# Antibody substitutions at the surface of a DUF4325 protein

The target was a DUF4325 domain-containing protein from Alphaproteobacteria.

Target sequence: MTEAIRISIAEDFSAYPIGRDETDSVESNGKKFRVEFLAPALEQAKADGTQVIVSFEGVESFGSSFLEEAFGGLVRKEGWKSSDLKKFMKIDYDWPGYARFERRLWKHVESAKPDN

Starting antibody Fv, numbered sequentially along each chain: VH: DVQLQESGPSLVKPSQTLSLTCSVTGDSVSSGSWSWIRKFPGNRLEYMGYVTYSGITFYNPSLKSRISITRDTSKNQYYLDLNSVTTEDTATYYCANRSLDYWGQGTLVTVSA VL: DIVLTQSPATLSVTPGNSVSLSCRASQSVDDLLHWYQQKSHESPRLLIKYASERESGIPSRFRGRGRGTRFRLSINSVETEDFGMYFCQQDETRIATFGGGTKLEIK

The predicted pose of the binder on its target:
Amino acid sequence: MTEAIRISIAEDFSAYPIGRDETDSVESNGKKFRVEFLAPALEQAKADGTQVIVSFEGVESFGSSFLEEAFGGLVRKEGWKSSDLKKFMKIDYDWPGYARFERRLWKHVESAKPDN
Amino acid sequence: DVQLQESGPSLVKPSQTLSLTCSVTGDSVSSGSWSWIRKFPGNRLEYMGYVTYSGITFYNPSLKSRISITRDTSKNQYYLDLNSVTTEDTATYYCANRSLDYWGQGTLVTVSA
Amino acid sequence: DIVLTQSPATLSVTPGNSVSLSCRASQSVDDLLHWYQQKSHESPRLLIKYASERESGIPSRFRGRGRGTRFRLSINSVETEDFGMYFCQQDETRIATFGGGTKLEIK
């Protein structure tokens, strides 16, 4: 049985993710999270027939720019279809207040179009 | 299939520390977030605080100088310490996960001289 | 603190009739409002999450509505097993708050 790939945004990346790219934040931006953590994990999960579980727990707050660049960018820049992301990616959290950010995340994913 | 069970003293004297244990089965303490809630006489519920799977704590401001929530992942337990109790702390204490969909059965703690 | 005010404090009903319970928040909690039932000598039981989503195993006679500051829990055709306390709870803040409860009792 192939186990899911877990990413904790707070523990593996930043408890204070902010901004779209390095002009907004050098270490905590959505492009960096997508490129260094999220996209590689999703490619591996697809190859392995498993899922990526992305935990929101521990993150103070999410900006819309971070969520759009990290997750909408999977569609815009990394060639994912939103339907496939629903299959291969799960969002996980214990505090129910994170539900608003998950809803925004999926709105960004569903409204995103390939940049090219 | 997550189960939680409170244990600890049923009687505590004023000025002492109230210490309770929650034993978790069916899930790992290290993979979830865990709460303490109390119900006062008269049916008032108060959310006391929680600890995240990574050990970060959030406490009710009304209690923050007196409350401590800790974990022991090797025993699959988490704990409540409430310092300097008074008779106003008499309540039924519940442990629960943070989503509050799994609750222990509760334990009545009376603070009395 | 976000204060949740439940009304009425007590609601007497004959089994078979329908009732509606109110929860009002002192400021917007979006849809982050949940409903619990607590019977005598039991722990709270989650009924409705996110204002309108029934928890698994909850009968369809329970229905939640609302957003922002005004929320209602409806129980269509109350059954004898439904009597007890009902609480609302908000998750807009890290530290949850609960309403004062509505006691549903037999008329």

Every structure and outcome here reflects how a predictive model saw the interface, and none was measured in a laboratory.

## Heavy-chain CDR2 and the light-chain loops

The first mutant carried heavy-chain F58→K, replacing a CDR2 phenylalanine that had no consistent contact with the target. It outperformed the starting design in silico and became the reference, the design on which further mutants were built and judged. The lysine formed a salt bridge with target E60, so the gain probably came from giving an idle position a complementary charge.

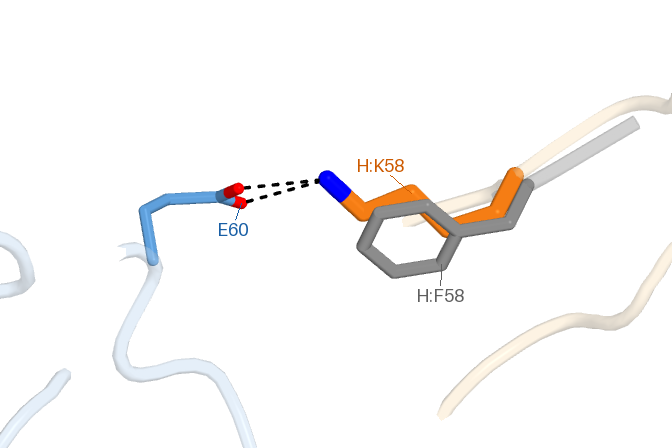
Heavy-chain F58→K beside target E60, with the old side chain in gray, the new one in orange and the target in blue. Dashes in these pictures mark polar contacts in a single prediction; the text follows the consensus of the predictions, so the two can differ.

Heavy-chain S54→R, light-chain L32→F and light-chain Y50→F came together. The serine had hydrogen-bonded to target E11, the leucine had rested on target G97, and the tyrosine had lain against target P96 and A99. By the model, this mutant was far less likely to bind. The arginine made a salt bridge with E11 and both phenylalanines kept the old packing, with light-chain F32 also reaching target R100. However, light-chain D91 and T93 lost their backbone hydrogen bonds to target W95. Added bulk may have displaced light-chain CDR3, though no single substitution could be blamed.

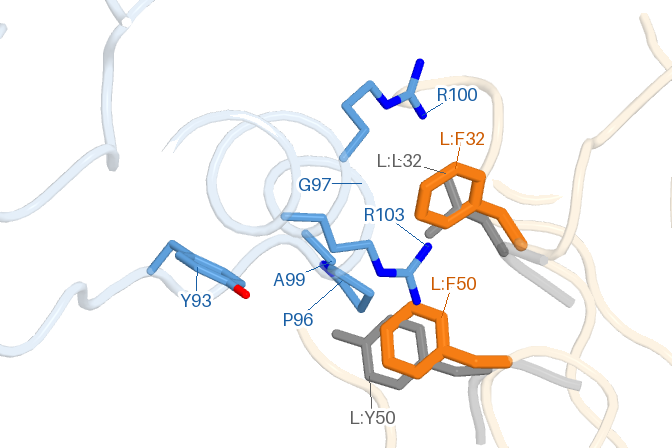
Light-chain L32→F and Y50→F near target P96, G97, A99 and R100.

In light-chain CDR3, R94→F replaced an arginine that had leaned on target W95 and hydrogen-bonded to target Y98 and the backbone of V59 and E60. The mutant outperformed the reference in silico and took its place. The phenylalanine settled against target E60, W95 and Y98. Light-chain Y50 gained a hydrogen bond to the backbone of target P96, while light-chain D91 lost its backbone bond to W95. A ring beside the target's aromatic side chains apparently offered more than the flexible arginine's polar contacts.

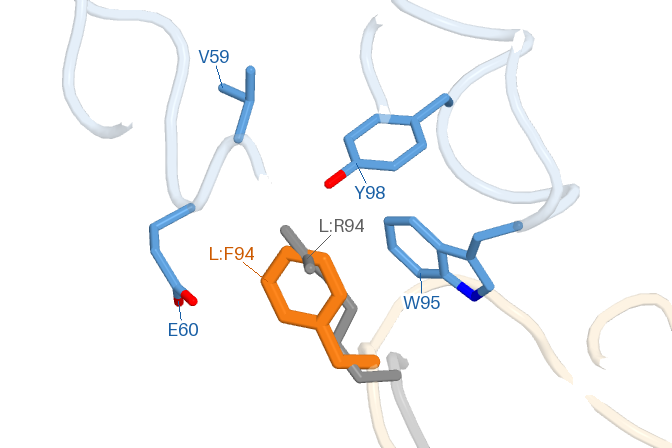
Light-chain R94→F among target V59, E60, W95 and Y98.

## Around target D94, W95 and P96

Heavy-chain R98, in CDR3, lay against target D94 and W95. With R98→L, the design underperformed in silico by a wide margin. Leucine touched the same residues, so the contacts did not explain the drop. One possibility is that a positive charge near the acidic D94 mattered even without a salt bridge.

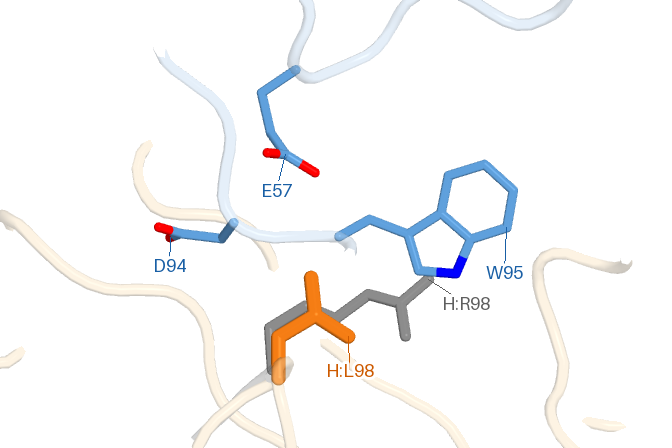
Heavy-chain R98→L with target E57, D94 and W95.

The next mutant combined heavy-chain Y53→F with light-chain D31→I and D91→E. The tyrosine had hydrogen-bonded to target S55 and touched E57, and light-chain D31 had formed a salt bridge with target R103. Light-chain D91 had sat against target W95 and P96, with a hydrogen bond to W95 and a backbone hydrogen bond to target R100. Binding became much less likely, by the model. The antibody could not be placed reliably, leaving no new contacts to interpret. Loss of the salt bridge or crowding by the longer glutamate might have contributed, but neither was isolated.

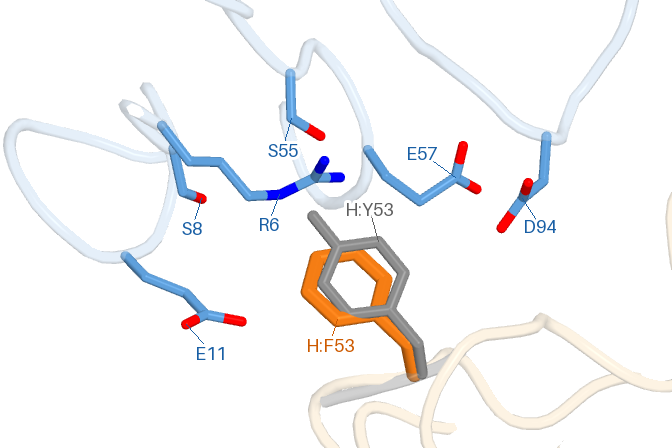
Heavy-chain Y53→F, with the mutant superimposed on the reference pose, near target S8, S55, E57 and D94.

Heavy-chain S99→D put a carboxylate where a CDR3 serine had touched target P96. This mutant heavily underperformed the reference in silico. The antibody shifted, and the aspartate found no lasting partner. A negative charge was probably costly to bury against proline, especially with target D94 nearby.

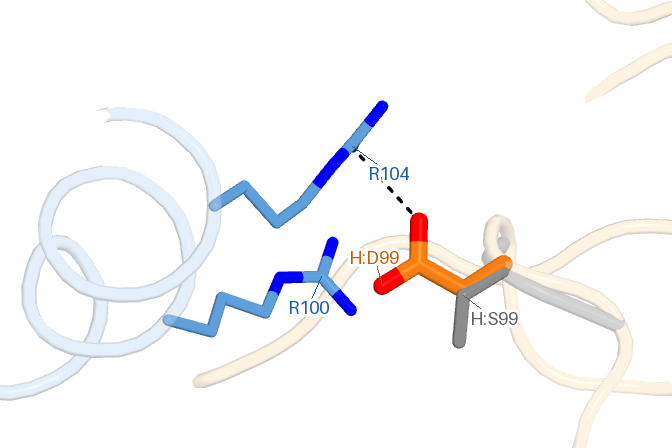
Heavy-chain S99→D, with the reference antibody superimposed on the new pose, and target R100 and R104.

## The edges of the interface

Heavy-chain S54→I and I56→K were tried with light-chain D30→I. The serine had hydrogen-bonded to target E11, the isoleucine had only grazed target G58, and the aspartate had made no persistent contact. The model judged this mutant more likely to bind, and all three substitutions entered the reference. Heavy-chain I54 lay against E11, heavy-chain K56 hydrogen-bonded to the G58 backbone, and light-chain I30 met target R100. Heavy-chain Y53 also gained a hydrogen bond to target D92 and packing against D94. Wider coverage plausibly helped, since isoleucine can rest on the carbon stems of charged residues, but the credit belonged to the set.

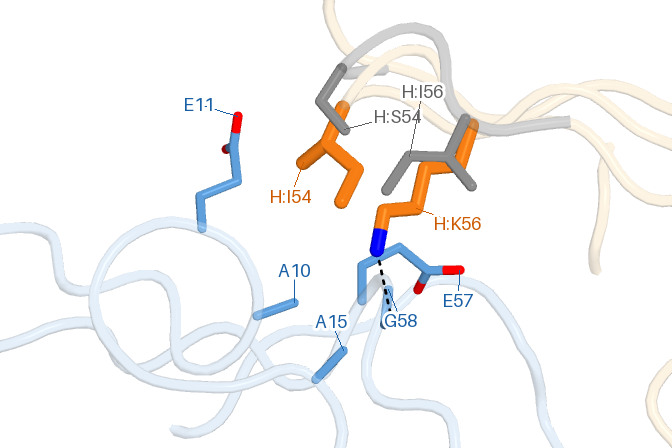
Heavy-chain S54→I and I56→K near target E11, E57 and G58.

In heavy-chain CDR1, S31→T added a methyl group to a residue that just brushed target D94. The mutant performed about as well as the reference in silico and was not kept. Threonine's contact was equally marginal, suggesting that this position contributed little.

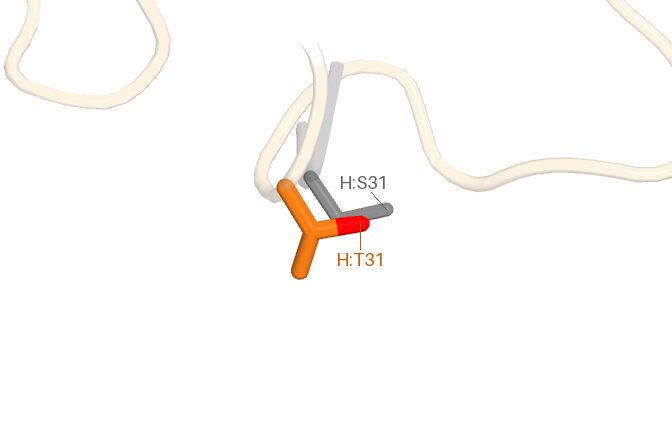
Heavy-chain S31→T, with no target residue near enough to show.

## Light-chain CDR3 and heavy-chain CDR2

Light-chain F94→I exchanged the ring lying against target E60, W95 and Y98 for a branched aliphatic group. The result was less likely to bind, by the model. Isoleucine held on to W95 alone, which suggested that hydrophobicity was insufficient without the reach and flat face of the ring.

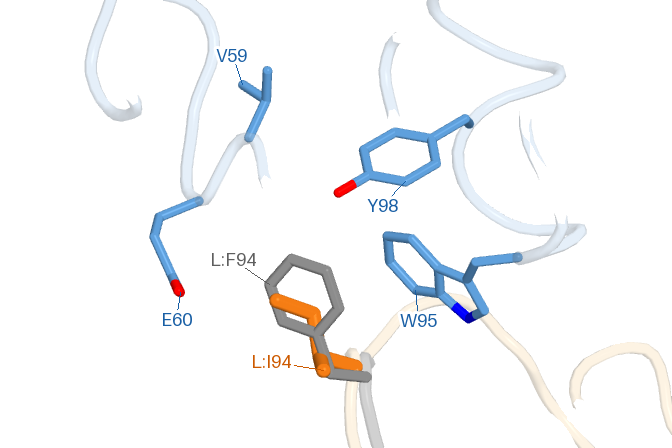
Light-chain F94→I beside target E60, W95 and Y98.

Light-chain D91→W replaced the aspartate that touched target W95 and P96 and hydrogen-bonded to W95 and R100. In silico it was roughly a tie, and the aspartate stayed. Tryptophan kept the packing and the backbone bond to R100 but gave up the bond to W95. Meanwhile, light-chain H34 reached P96 and light-chain T93 gained a backbone hydrogen bond to W95, so gains and losses may have cancelled.

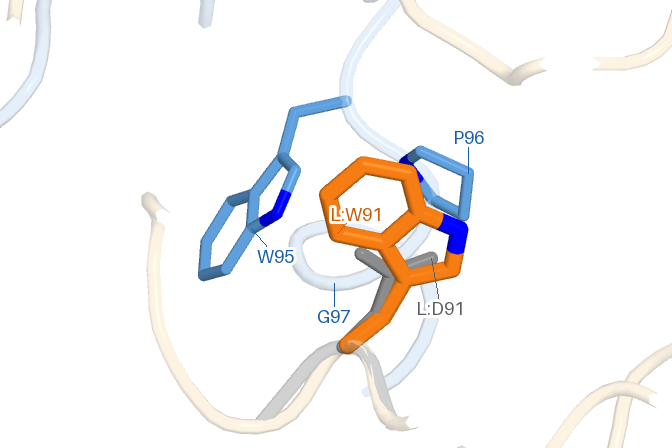
Light-chain D91→W with target W95, P96 and G97.

Heavy-chain Y53→W enlarged a residue that hydrogen-bonded to target S55 and D92 and lay against E57 and D94. The modelled likelihood of binding hardly moved, and the reference stood. Tryptophan touched target S8 and E57 without those hydrogen bonds, implying that they were either replaceable or worth little.

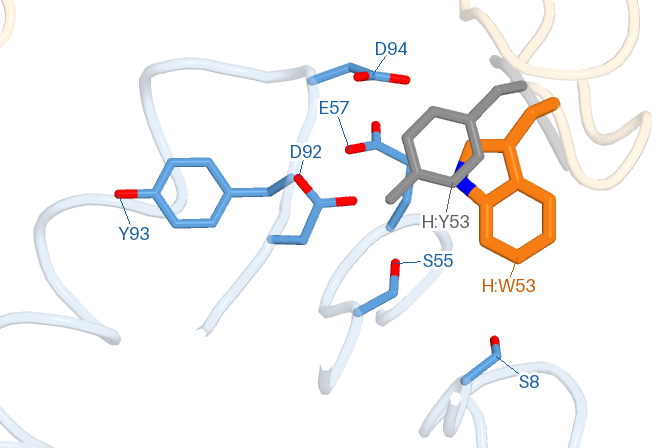
Heavy-chain Y53→W near target S8, S55, E57 and D92.

With light-chain F94→D, a short acid replaced the ring that contacted target E60, W95 and Y98. This mutant was far less likely to bind, by the model. The antibody adopted a different pose, with the new aspartate against the target's own D94, a like charge. Presumably the original site had become unfavorable, with the aromatic packing gone and target E60 repelling the carboxylate.

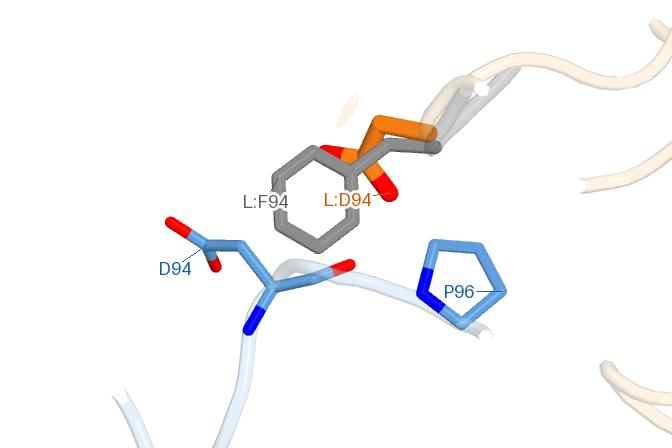
Light-chain F94→D, with the reference antibody overlaid on the new pose, near target D94 and P96.

Heavy-chain Y53→H put a smaller ring in place of the tyrosine that contacted target S55, E57, D92 and D94. It ran about level with the reference in silico and was not adopted. Histidine retained only the E57 contact, and heavy-chain T52 lost its own contact with that residue. The tyrosine's hydrogen bonds again looked dispensable.

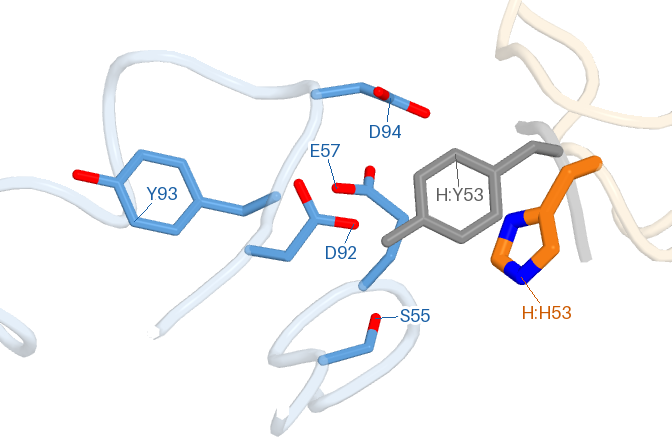
Heavy-chain Y53→H with target S55, E57, D92 and D94.

Next door, heavy-chain T52→A trimmed a threonine that rested on target E57. The model found binding about equally likely, so threonine remained. Alanine still reached E57, as did heavy-chain I54 now, and heavy-chain K56 gained a salt bridge with target E60, while light-chain D91 stopped packing against target W95. The threonine hydroxyl seemed unnecessary.

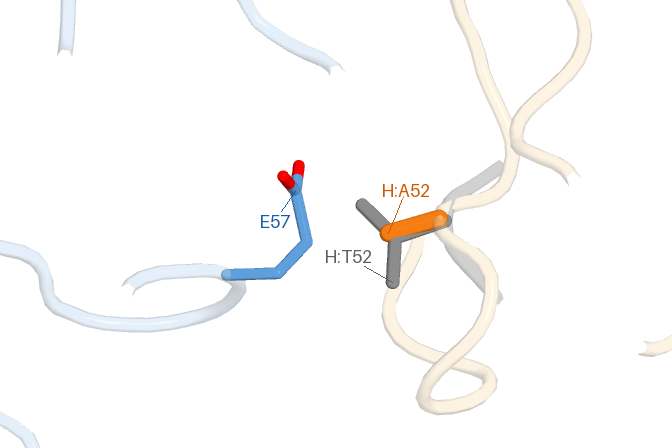
Heavy-chain T52→A beside target E57.

Heavy-chain Y53→S removed the ring altogether from its place among target S55, E57, D92 and D94. Performance in silico was essentially unchanged, and the reference was retained. Serine only skimmed E57 and D94. Across the interface, light-chain D91 lost its contacts with target W95 and R100, while light-chain E92 gained packing against R100 and light-chain T93 a backbone hydrogen bond to W95. Together with tryptophan and histidine, serine suggested that this well-connected tyrosine carried little of the load.

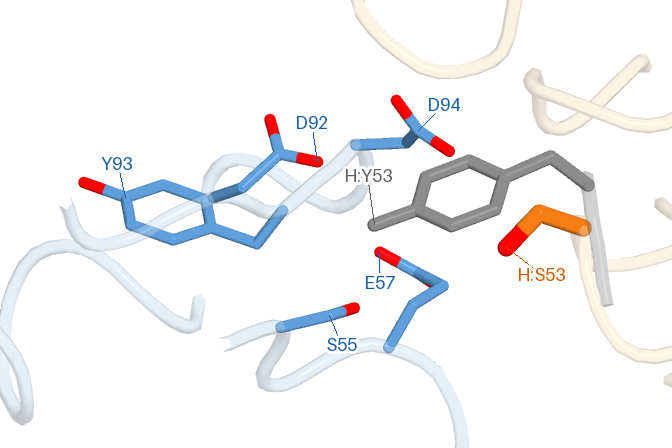
Heavy-chain Y53→S near target S55, E57, D92 and D94.

## The CDR1 loops and their neighbors

Another mutant joined heavy-chain S33→G and Y53→W to light-chain F94→N. The serine had held target D94 through packing and both backbone and side-chain hydrogen bonds. The tyrosine had contacted target S55, E57, D92 and D94, and the phenylalanine target E60, W95 and Y98. The combination underperformed severely in silico. In a different pose, the glycine had no stable partner and the asparagine merely brushed target D94, W95 and P96. The tryptophan lay against target I53, K90 and D92 and hydrogen-bonded to the I91 backbone. Since Y53→W alone had been neutral, suspicion fell on the other two substitutions or on their combination with it.

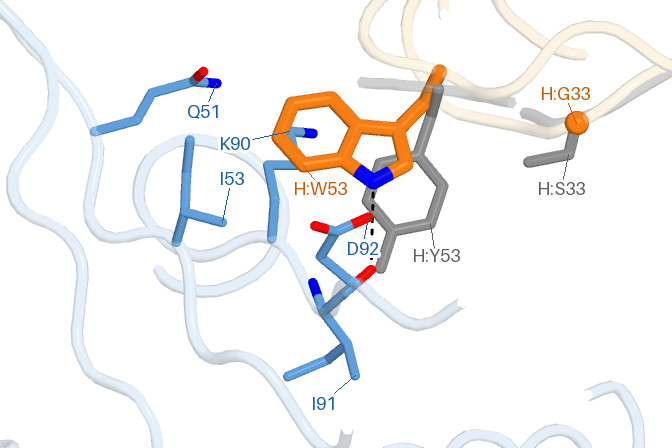
Heavy-chain Y53→W and S33→G, with the reference antibody overlaid on the new pose, near target I53, K90, I91 and D92.

Light-chain L32→D introduced a charge where leucine had covered target G97 and R100. By the model, binding was much less likely, and no dependable pose emerged. Although an acid might seem a natural partner for R100, this spot probably needed a nonpolar surface against the glycine and the arginine's stem.

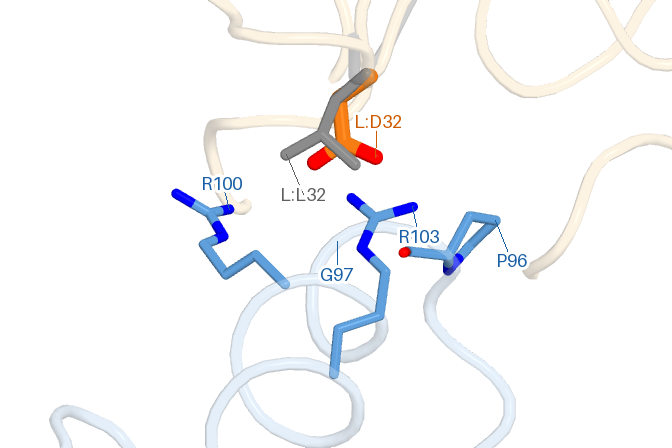
Light-chain L32→D, with the mutant superimposed on the reference pose, near target P96, G97, R100 and R103.

Heavy-chain S33→H was combined with light-chain D31→E and F94→K. The serine had hydrogen-bonded to target D94, the aspartate had paired with target R103, and the phenylalanine had lain against target E60, W95 and Y98. The mutant greatly underperformed the reference in silico. Glutamate preserved the R103 salt bridge, and lysine paired with E60, touched W95 and hydrogen-bonded to Y98 and the target V59 backbone. Histidine touched target E57 and D94 without the serine's hydrogen bonds. Heavy-chain T52 and Y53 both left E57, and Y53 traded its bond to target S55 for one to target E11. Crowding by histidine and loss of the phenyl ring were both plausible causes, and could not be separated.

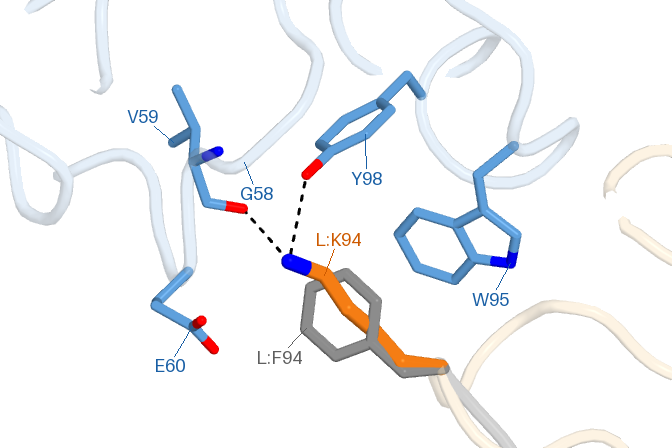
Light-chain F94→K among target V59, E60, W95 and Y98.

## The whole interface

The best design carried heavy-chain S54→I, I56→K and F58→K with light-chain D30→I and R94→F. By the model, it was far more likely to bind than the starting antibody, and its interface was predicted with confidence.

Final sequence: VH: DVQLQESGPSLVKPSQTLSLTCSVTGDSVSSGSWSWIRKFPGNRLEYMGYVTYIGKTKYNPSLKSRISITRDTSKNQYYLDLNSVTTEDTATYYCANRSLDYWGQGTLVTVSA VL: DIVLTQSPATLSVTPGNSVSLSCRASQSVIDLLHWYQQKSHESPRLLIKYASERESGIPSRFRGRGRGTRFRLSINSVETEDFGMYFCQQDETFIATFGGGTKLEIK

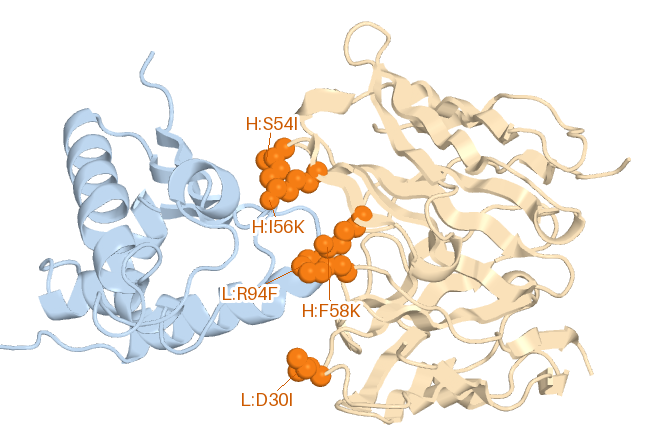
The final complex, with the target in pale blue, the antibody in pale orange and side chains that differ from the start as orange spheres.

The predictions favored an aromatic ring at light-chain 94, against target W95 and Y98, and a lysine at heavy-chain 58, opposite target E60. Each helped as a single substitution. At the edges, isoleucines at heavy-chain 54 and light-chain 30 and a lysine at heavy-chain 56 were favored as a group.

Along target D94 to R100, the predictions favored keeping arginine at heavy-chain 98, a small neutral serine at heavy-chain 99 and a nonpolar leucine at light-chain 32. Heavy-chain S33, bonded to target D94, and light-chain D31, paired with target R103, also looked worth keeping, though they were changed only in combinations. Heavy-chain 31, 52 and 53 and light-chain 91 tolerated the single substitutions tried, without benefit.

The changes to avoid, by the model, were aspartate at heavy-chain 99, light-chain 32 or light-chain 94, leucine in place of heavy-chain R98, and loss of the ring beside target W95 and Y98.